Nanobody mutants against a Bosea beta sandwich protein

A tyrosine on a beta strand was the only aromatic residue at the site, a surface otherwise made largely of charged and aliphatic side chains. The target was a glycosyl hydrolase family 30 beta sandwich domain-containing protein from Bosea, possibly a single domain of it. All structures and effects were computed, with each mutant judged by a prediction model's score for the interface and nothing measured at the bench.

Target sequence: MLTGKGYLNLRDGHKTEVSYQFAADYDGHRAGYLHFDTAAFDDISFCRRLIVDCDDGSSVVVAVLNRGDKHLAVTGRVLALPVITD

Starting nanobody: EVQLVESGGGVVQPGGSLRLSCAASGFDLKDEQMYWYRQAAGIERELIASITIAGRILYVKSVKGRFTISRDNSENTMYLQMNSLRAEDTGLYYCAKRNYVYDEDNDDDVRVLLYWGQGTLVTVSS

Numbering ran sequentially along each chain and followed no antibody scheme. Every mutation was made in the binder, and each mutant was built on and compared with the reference, the best design up to that point.

Tyr100Phe removed the hydroxyl from a CDR3 tyrosine that lay against target Ile51, Asp53 and Leu79 and hydrogen-bonded to Asp53 and Ser59. The mutant scored level with the reference and was not kept. The phenylalanine held only target Ile51, but the pose shifted and binder Arg98 gained a salt bridge to target Asp53, which may have offset the lost hydrogen bonds.

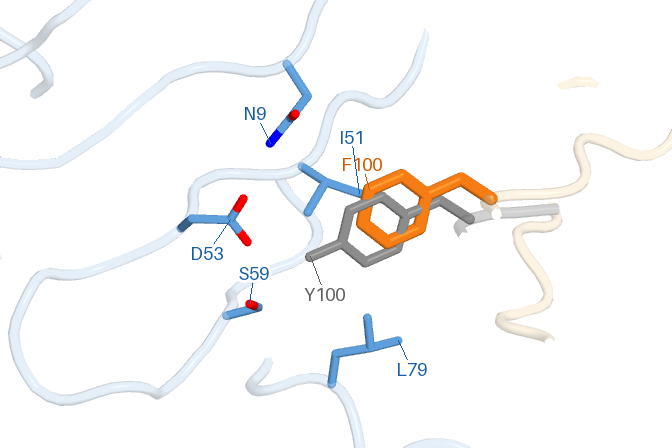
Tyr100Phe with target Ile51, Asp53, Ser59 and Leu79, showing the old side chain in gray, the new one in orange and target residues in blue. In every panel, a dashed line is a polar contact in that particular model; only those that persist from model to model count as bonds in the text.

Glu32Asp shortened the CDR1 acid that formed a salt bridge with target Lys15. Predicted affinity was essentially unchanged, and glutamate stayed. Aspartate made the same bridge, suggesting that the flexible lysine could meet either length.

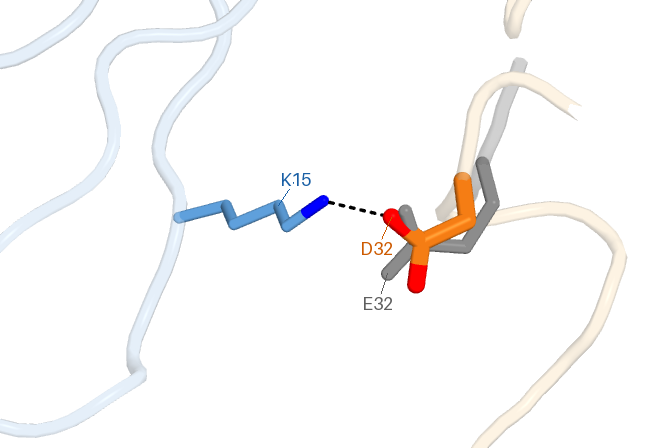
Glu32Asp beside target Lys15.

Arg98Ile put a branched hydrophobic residue in CDR3, where arginine had only grazed target Ser59. The score did not separate it from the reference, which stood. The mutant could not be placed reliably on the target, so no structural explanation was available.

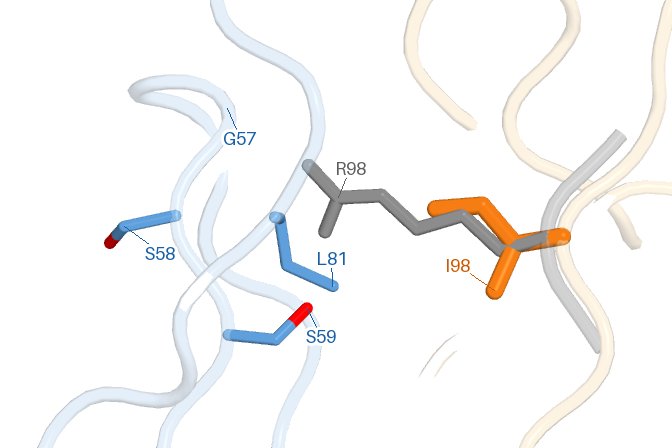
Arg98Ile near target Gly57, Ser59 and Leu81.

Ala54Leu enlarged a CDR2 residue that had scarcely reached target Asp55. The effect in silico was neutral, and alanine was retained. Leucine rested against target Lys5, Tyr7 and Asp55, and the contacts did not explain why this brought no benefit.

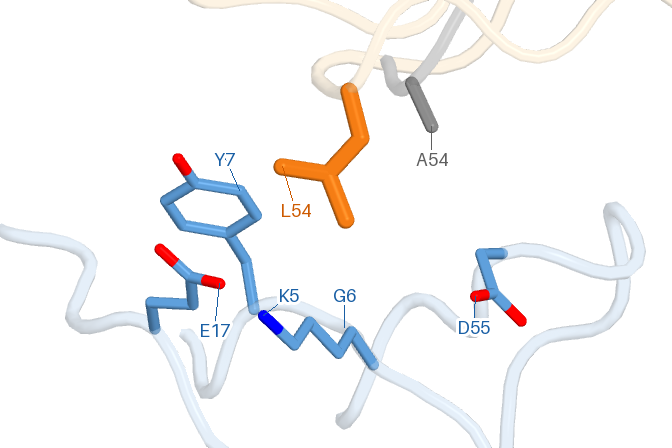
Ala54Leu with target Lys5, Tyr7 and Asp55.

Leu58Arg introduced a positive charge at a CDR2 position that had no consistent contact with the target. This mutation was expected to enhance affinity, and the mutant became the reference. Arginine hydrogen-bonded to the backbone of target Asp56, lay along Asp56 and Ile84, and formed a salt bridge with Asp86. Its length and charge probably suited these acidic loops, which leucine had not engaged.

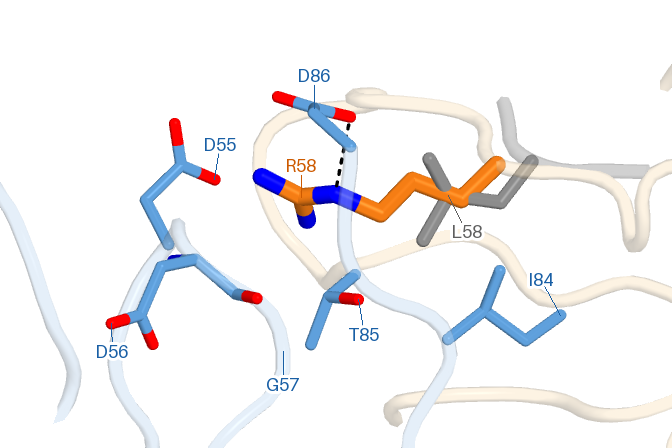
Leu58Arg among target Asp56, Ile84 and Asp86.

Ile53Phe placed an aromatic ring in CDR2, where isoleucine had touched only target Tyr7. The mutant outperformed the reference in silico by a wide margin and replaced it. The ring spread over target Lys5, Gly6, Tyr7, Asp53, Cys54 and Asp55. Binder Asp31 gained a hydrogen bond to target Tyr7, and binder Gln33 bonded to the backbone of target Cys54, while binder Thr52 let go of target Asp55. A flat ring plausibly fitted the surface around the glycine and tyrosine more closely than a branched chain could.

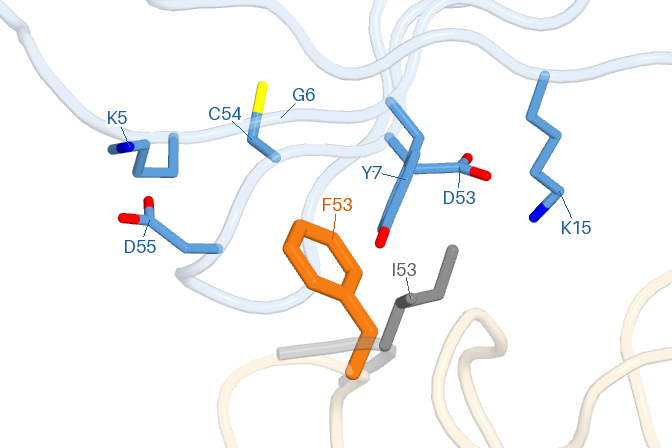
Ile53Phe with target Lys5, Gly6, Tyr7, Asp53, Cys54 and Asp55.

Gln33Asn shortened the CDR1 amide that now bonded to the backbone of target Cys54. It was inferior by the score and was dropped. Asparagine only skimmed target Asp53, Cys54 and Gly57. Binder Tyr35 also lost target Pro82, and binder Arg98 lost its bridge to target Asp53. The shorter amide probably could not reach the backbone, and fresh contacts from binder Tyr100 and Tyr102 apparently did not compensate.

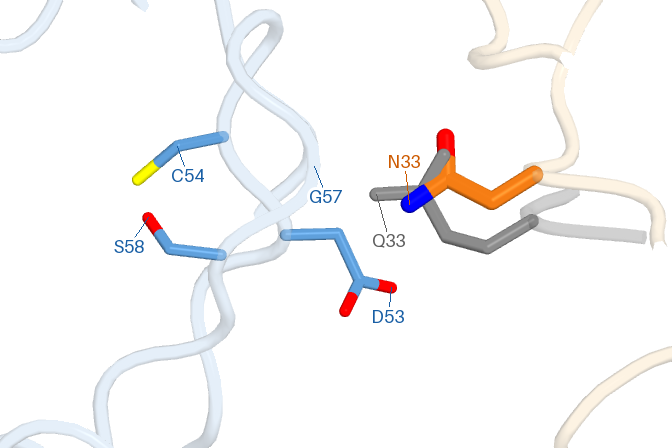
Gln33Asn near target Asp53, Cys54 and Gly57.

Arg98Thr replaced an arginine that, in this reference, bridged to target Asp53, hydrogen-bonded to Ser59 and the Gly57 backbone, and leaned on Leu81. The two designs performed alike in silico, so the reference remained. Threonine merely brushed target Leu81, and binder Tyr35 lost its bond to the target Pro82 backbone. The arginine's polar network therefore seemed to give little net benefit, perhaps because stripping water from a charged group is costly.

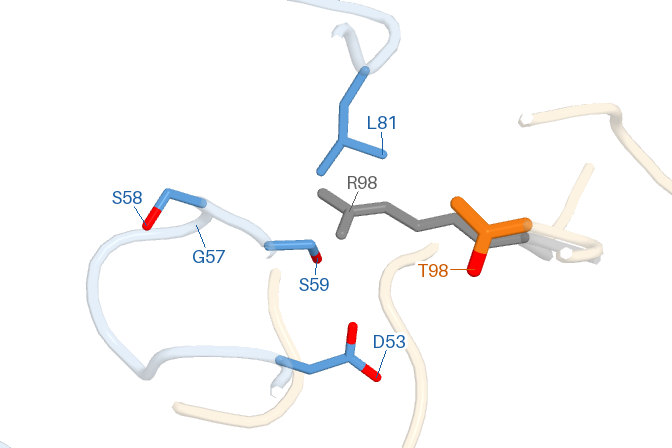
Arg98Thr with target Asp53, Gly57, Ser59 and Leu81.

Arg98Leu exchanged the same arginine, with the same contacts, for a larger aliphatic side chain than threonine's. This mutant was superior by the score and was carried forward. Leucine settled against target Leu81 and Pro82. Binder Arg56 bonded to the target Asp56 backbone and binder Arg58 regained its bridge to target Asp86, although binder Gln33 released target Cys54. Nonpolar packing probably paid better here than the polar network. Shape may also have mattered, since threonine and, on an earlier reference, isoleucine, both beta-branched, had brought no gain.

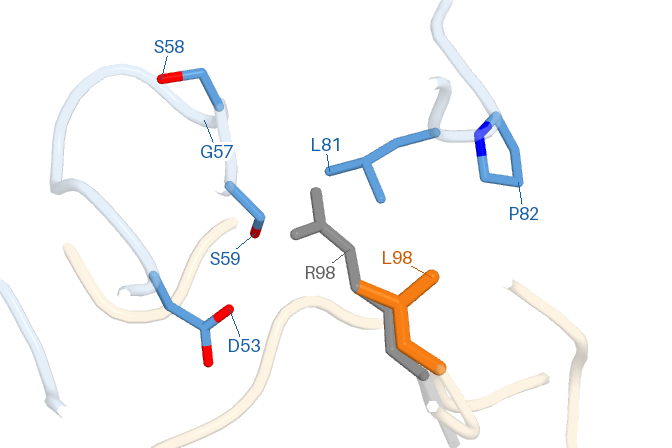
Arg98Leu with target Asp53, Ser59, Leu81 and Pro82.

Tyr100Met substituted a flexible chain for the ring that covered target Ile51, Asp53 and Leu79 and bonded to Asp53 and Ser59. It was expected to reduce affinity sharply, and tyrosine was kept. Methionine touched target Ile51 and Ser59 without the hydrogen bonds, and binder Arg56 and Arg58 lost their recently gained polar contacts. Because phenylalanine had been tolerated in the starting design, the ring was probably a greater loss than the hydroxyl.

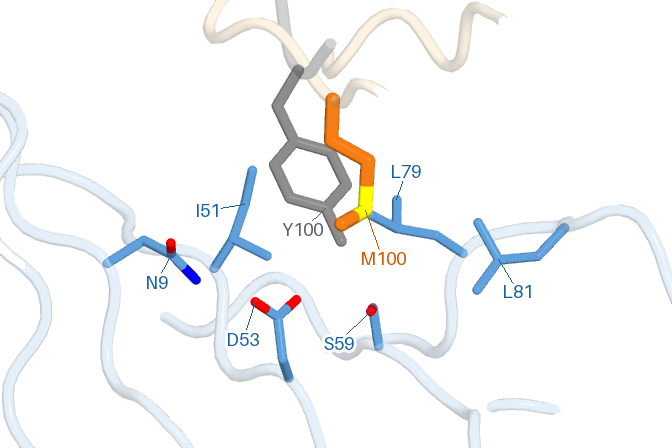
Tyr100Met among target Ile51, Asp53, Ser59 and Leu79.

Tyr35Leu altered a CDR1 tyrosine that rested on target Pro82 and hydrogen-bonded to its backbone. The mutant underperformed in silico and was set aside. Leucine hardly reached the proline. Aromatic rings often stack well on proline, and either that packing or the hydroxyl's bond could have accounted for the difference.

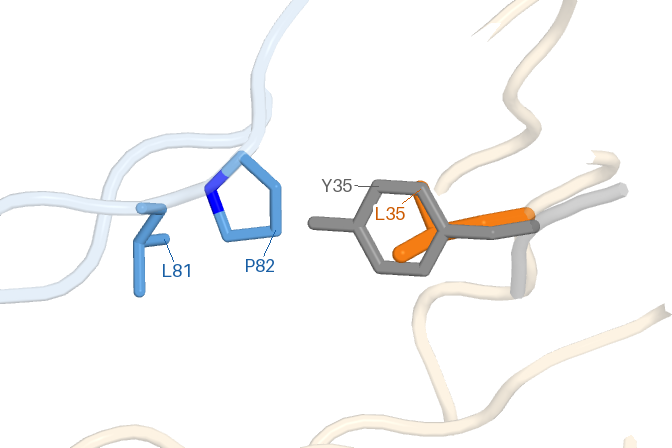
Tyr35Leu beside target Leu81 and Pro82.

Tyr59Asn removed a CDR2 ring that made only glancing contact with target Ile84 and Asp86. Little change in affinity was predicted, and the reference held. Asparagine stayed at the fringe of target Ile84, and binder Arg58 lost a bond to that residue's backbone. The position seemed too peripheral to matter much.

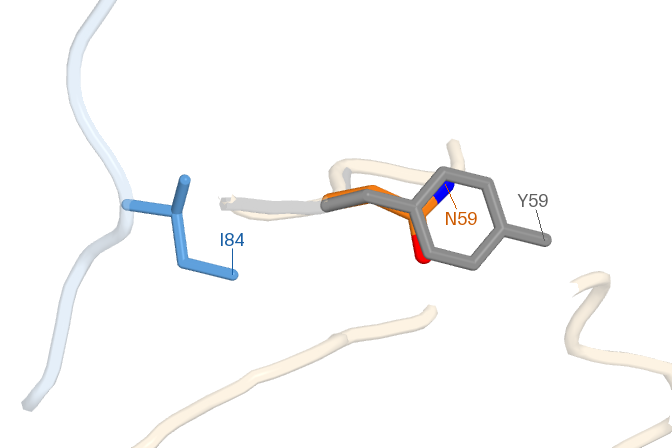
Tyr59Asn near target Ile84.

Asp108Trp put a large aromatic side chain in CDR3, in place of an acid paired with target Arg49. The mutant outperformed the reference in silico and took its place. Tryptophan lay across target Arg49, Val61, Val62, Ala63, Gly76 and Arg77. Target Arg49 gained a salt bridge from binder Asp107 and contacts from binder Tyr102, while binder Arg56 and Arg58 lost their polar links to target Asp56 and Asp86. The likely benefit was burial of a nonpolar strand patch between the arginines, with a neighboring acid taking over the charge pairing.

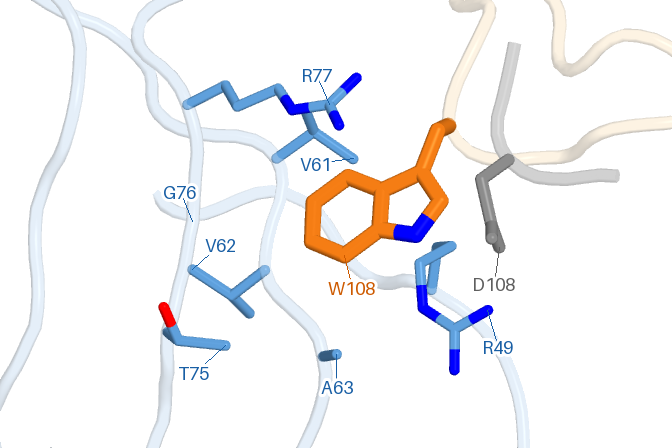
Asp108Trp with target Arg49, Val61, Val62, Ala63, Gly76 and Arg77.

Arg58Lys swapped one base for another at a position that by now only leaned on target Ile84. The result was a tie by the score, and arginine stayed. Lysine made the same contact, so the guanidinium group appeared dispensable in this reference.

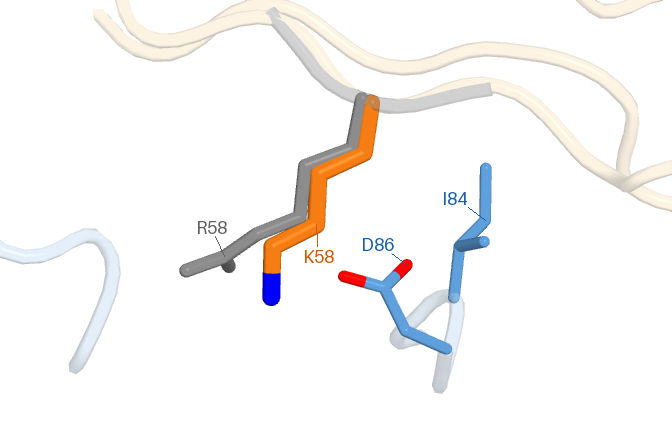
Arg58Lys beside target Ile84 and Asp86.

Gln33Thr changed a glutamine that at this stage only brushed target Gly57, Leu81 and Pro82. The mutant matched the reference in silico and was not adopted. Threonine had no lasting target contact, while binder Arg56 recovered its bond to the target Asp56 backbone. Unlike the earlier asparagine, threonine replaced a glutamine that had already lost its hydrogen bond, which probably explained the tolerance.

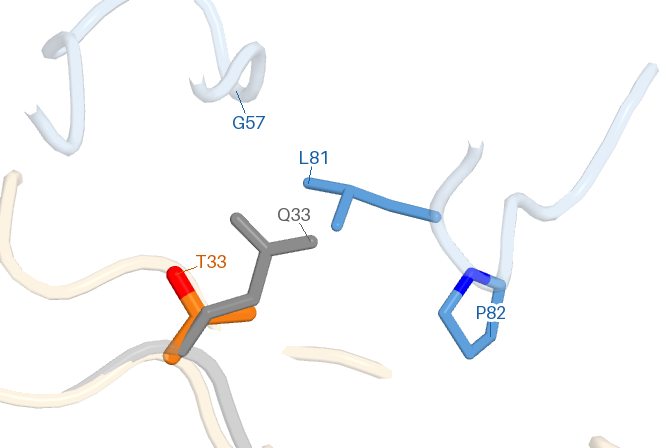
Gln33Thr near target Gly57, Leu81 and Pro82.

Asp31Leu replaced a CDR1 acid that touched and hydrogen-bonded to target Tyr7 and also made a backbone hydrogen bond with target Lys15. Modelled affinity stayed about the same, so aspartate remained. Leucine kept the backbone bond and lay against both target residues, perhaps trading a polar contact for packing of similar worth.

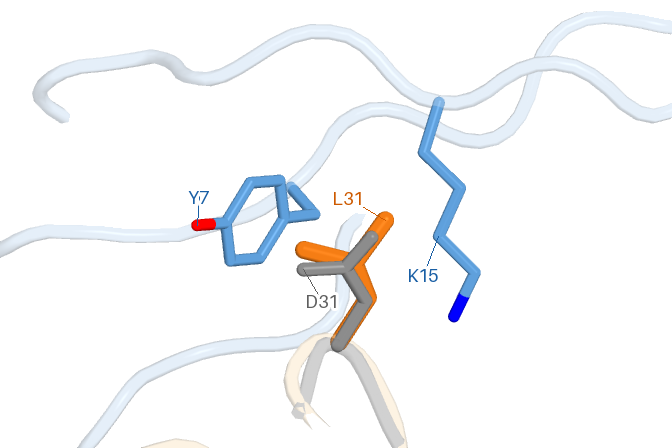
Asp31Leu with target Tyr7 and Lys15.

Leu98Pro placed a cyclic residue where leucine had covered target Leu81 and Pro82. The mutation was expected to reduce affinity and was discarded. Proline reached only target Leu81, and binder Tyr35 lost its bond to the target Pro82 backbone. Shorter reach was a likely cause, possibly compounded by proline's constraint on the CDR3 backbone.

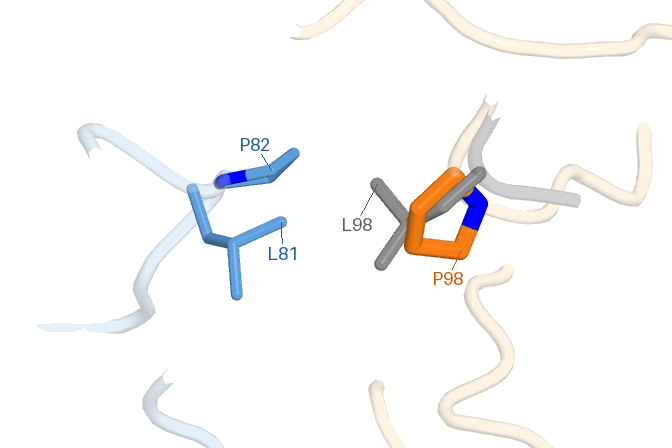
Leu98Pro beside target Leu81 and Pro82.

Trp108Glu returned an acid to the position whose indole spanned target Arg49, Val61 to Ala63, Gly76 and Arg77. By the score this mutant was inferior, and tryptophan was retained. Glutamate formed a salt bridge with target Arg49 but left the nonpolar patch uncovered, while binder Tyr102 lost that arginine and binder Asp107 lost its bridge to it. With both acids behind tryptophan, coverage seemed to count for more here than charge pairing.

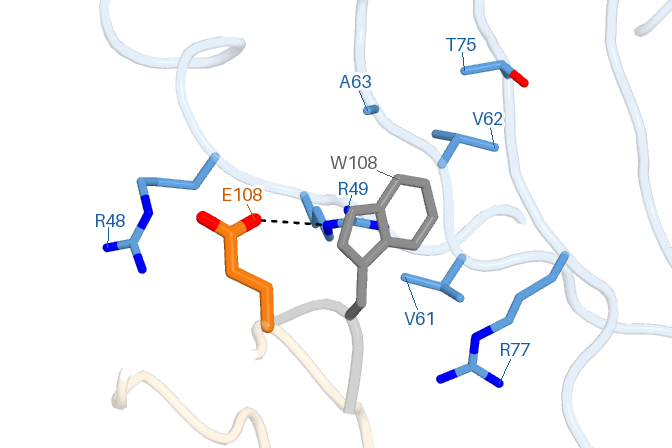
Trp108Glu with target Arg49, Val61, Val62, Ala63 and Arg77.

The best design of the series carried Ile53Phe, Leu58Arg, Arg98Leu and Asp108Trp. It far outperformed the starting nanobody in silico, and its interface was predicted with confidence.

Final nanobody: EVQLVESGGGVVQPGGSLRLSCAASGFDLKDEQMYWYRQAAGIERELIASITFAGRIRYVKSVKGRFTISRDNSENTMYLQMNSLRAEDTGLYYCAKLNYVYDEDNDWDVRVLLYWGQGTLVTVSS

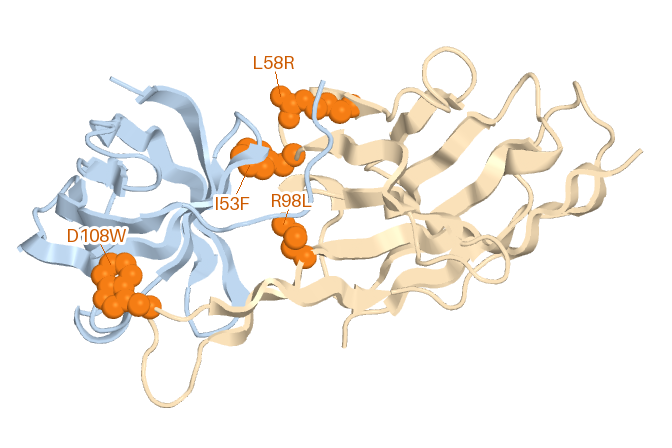
The whole final complex, with the target in pale blue, the binder in pale orange and the side chains that differ from the start as orange spheres.

Overall, the predictions favored a binder that laid aromatic rings on the target's strands: phenylalanine at binder position 53 over target Gly6 and Tyr7, tyrosine at 100 over target Ile51 and Asp53, and tryptophan at 108 over target Val61 to Ala63. Along the target loop from Leu81 to Asp86, they favored leucine at binder position 98, tyrosine at 35 and a long basic side chain at 58. Binder Glu32 and Asp107 supplied acids for target Lys15 and for target Arg11, Arg48 and Arg49, respectively, although neither charge was tested by removal. Binder positions 31, 54 and 59 tolerated the substitutions tried. The predictions disfavored losing the ring at 35 or 100, proline at 98, an acid at 108, and shortening Gln33 while it held a bond to the target backbone.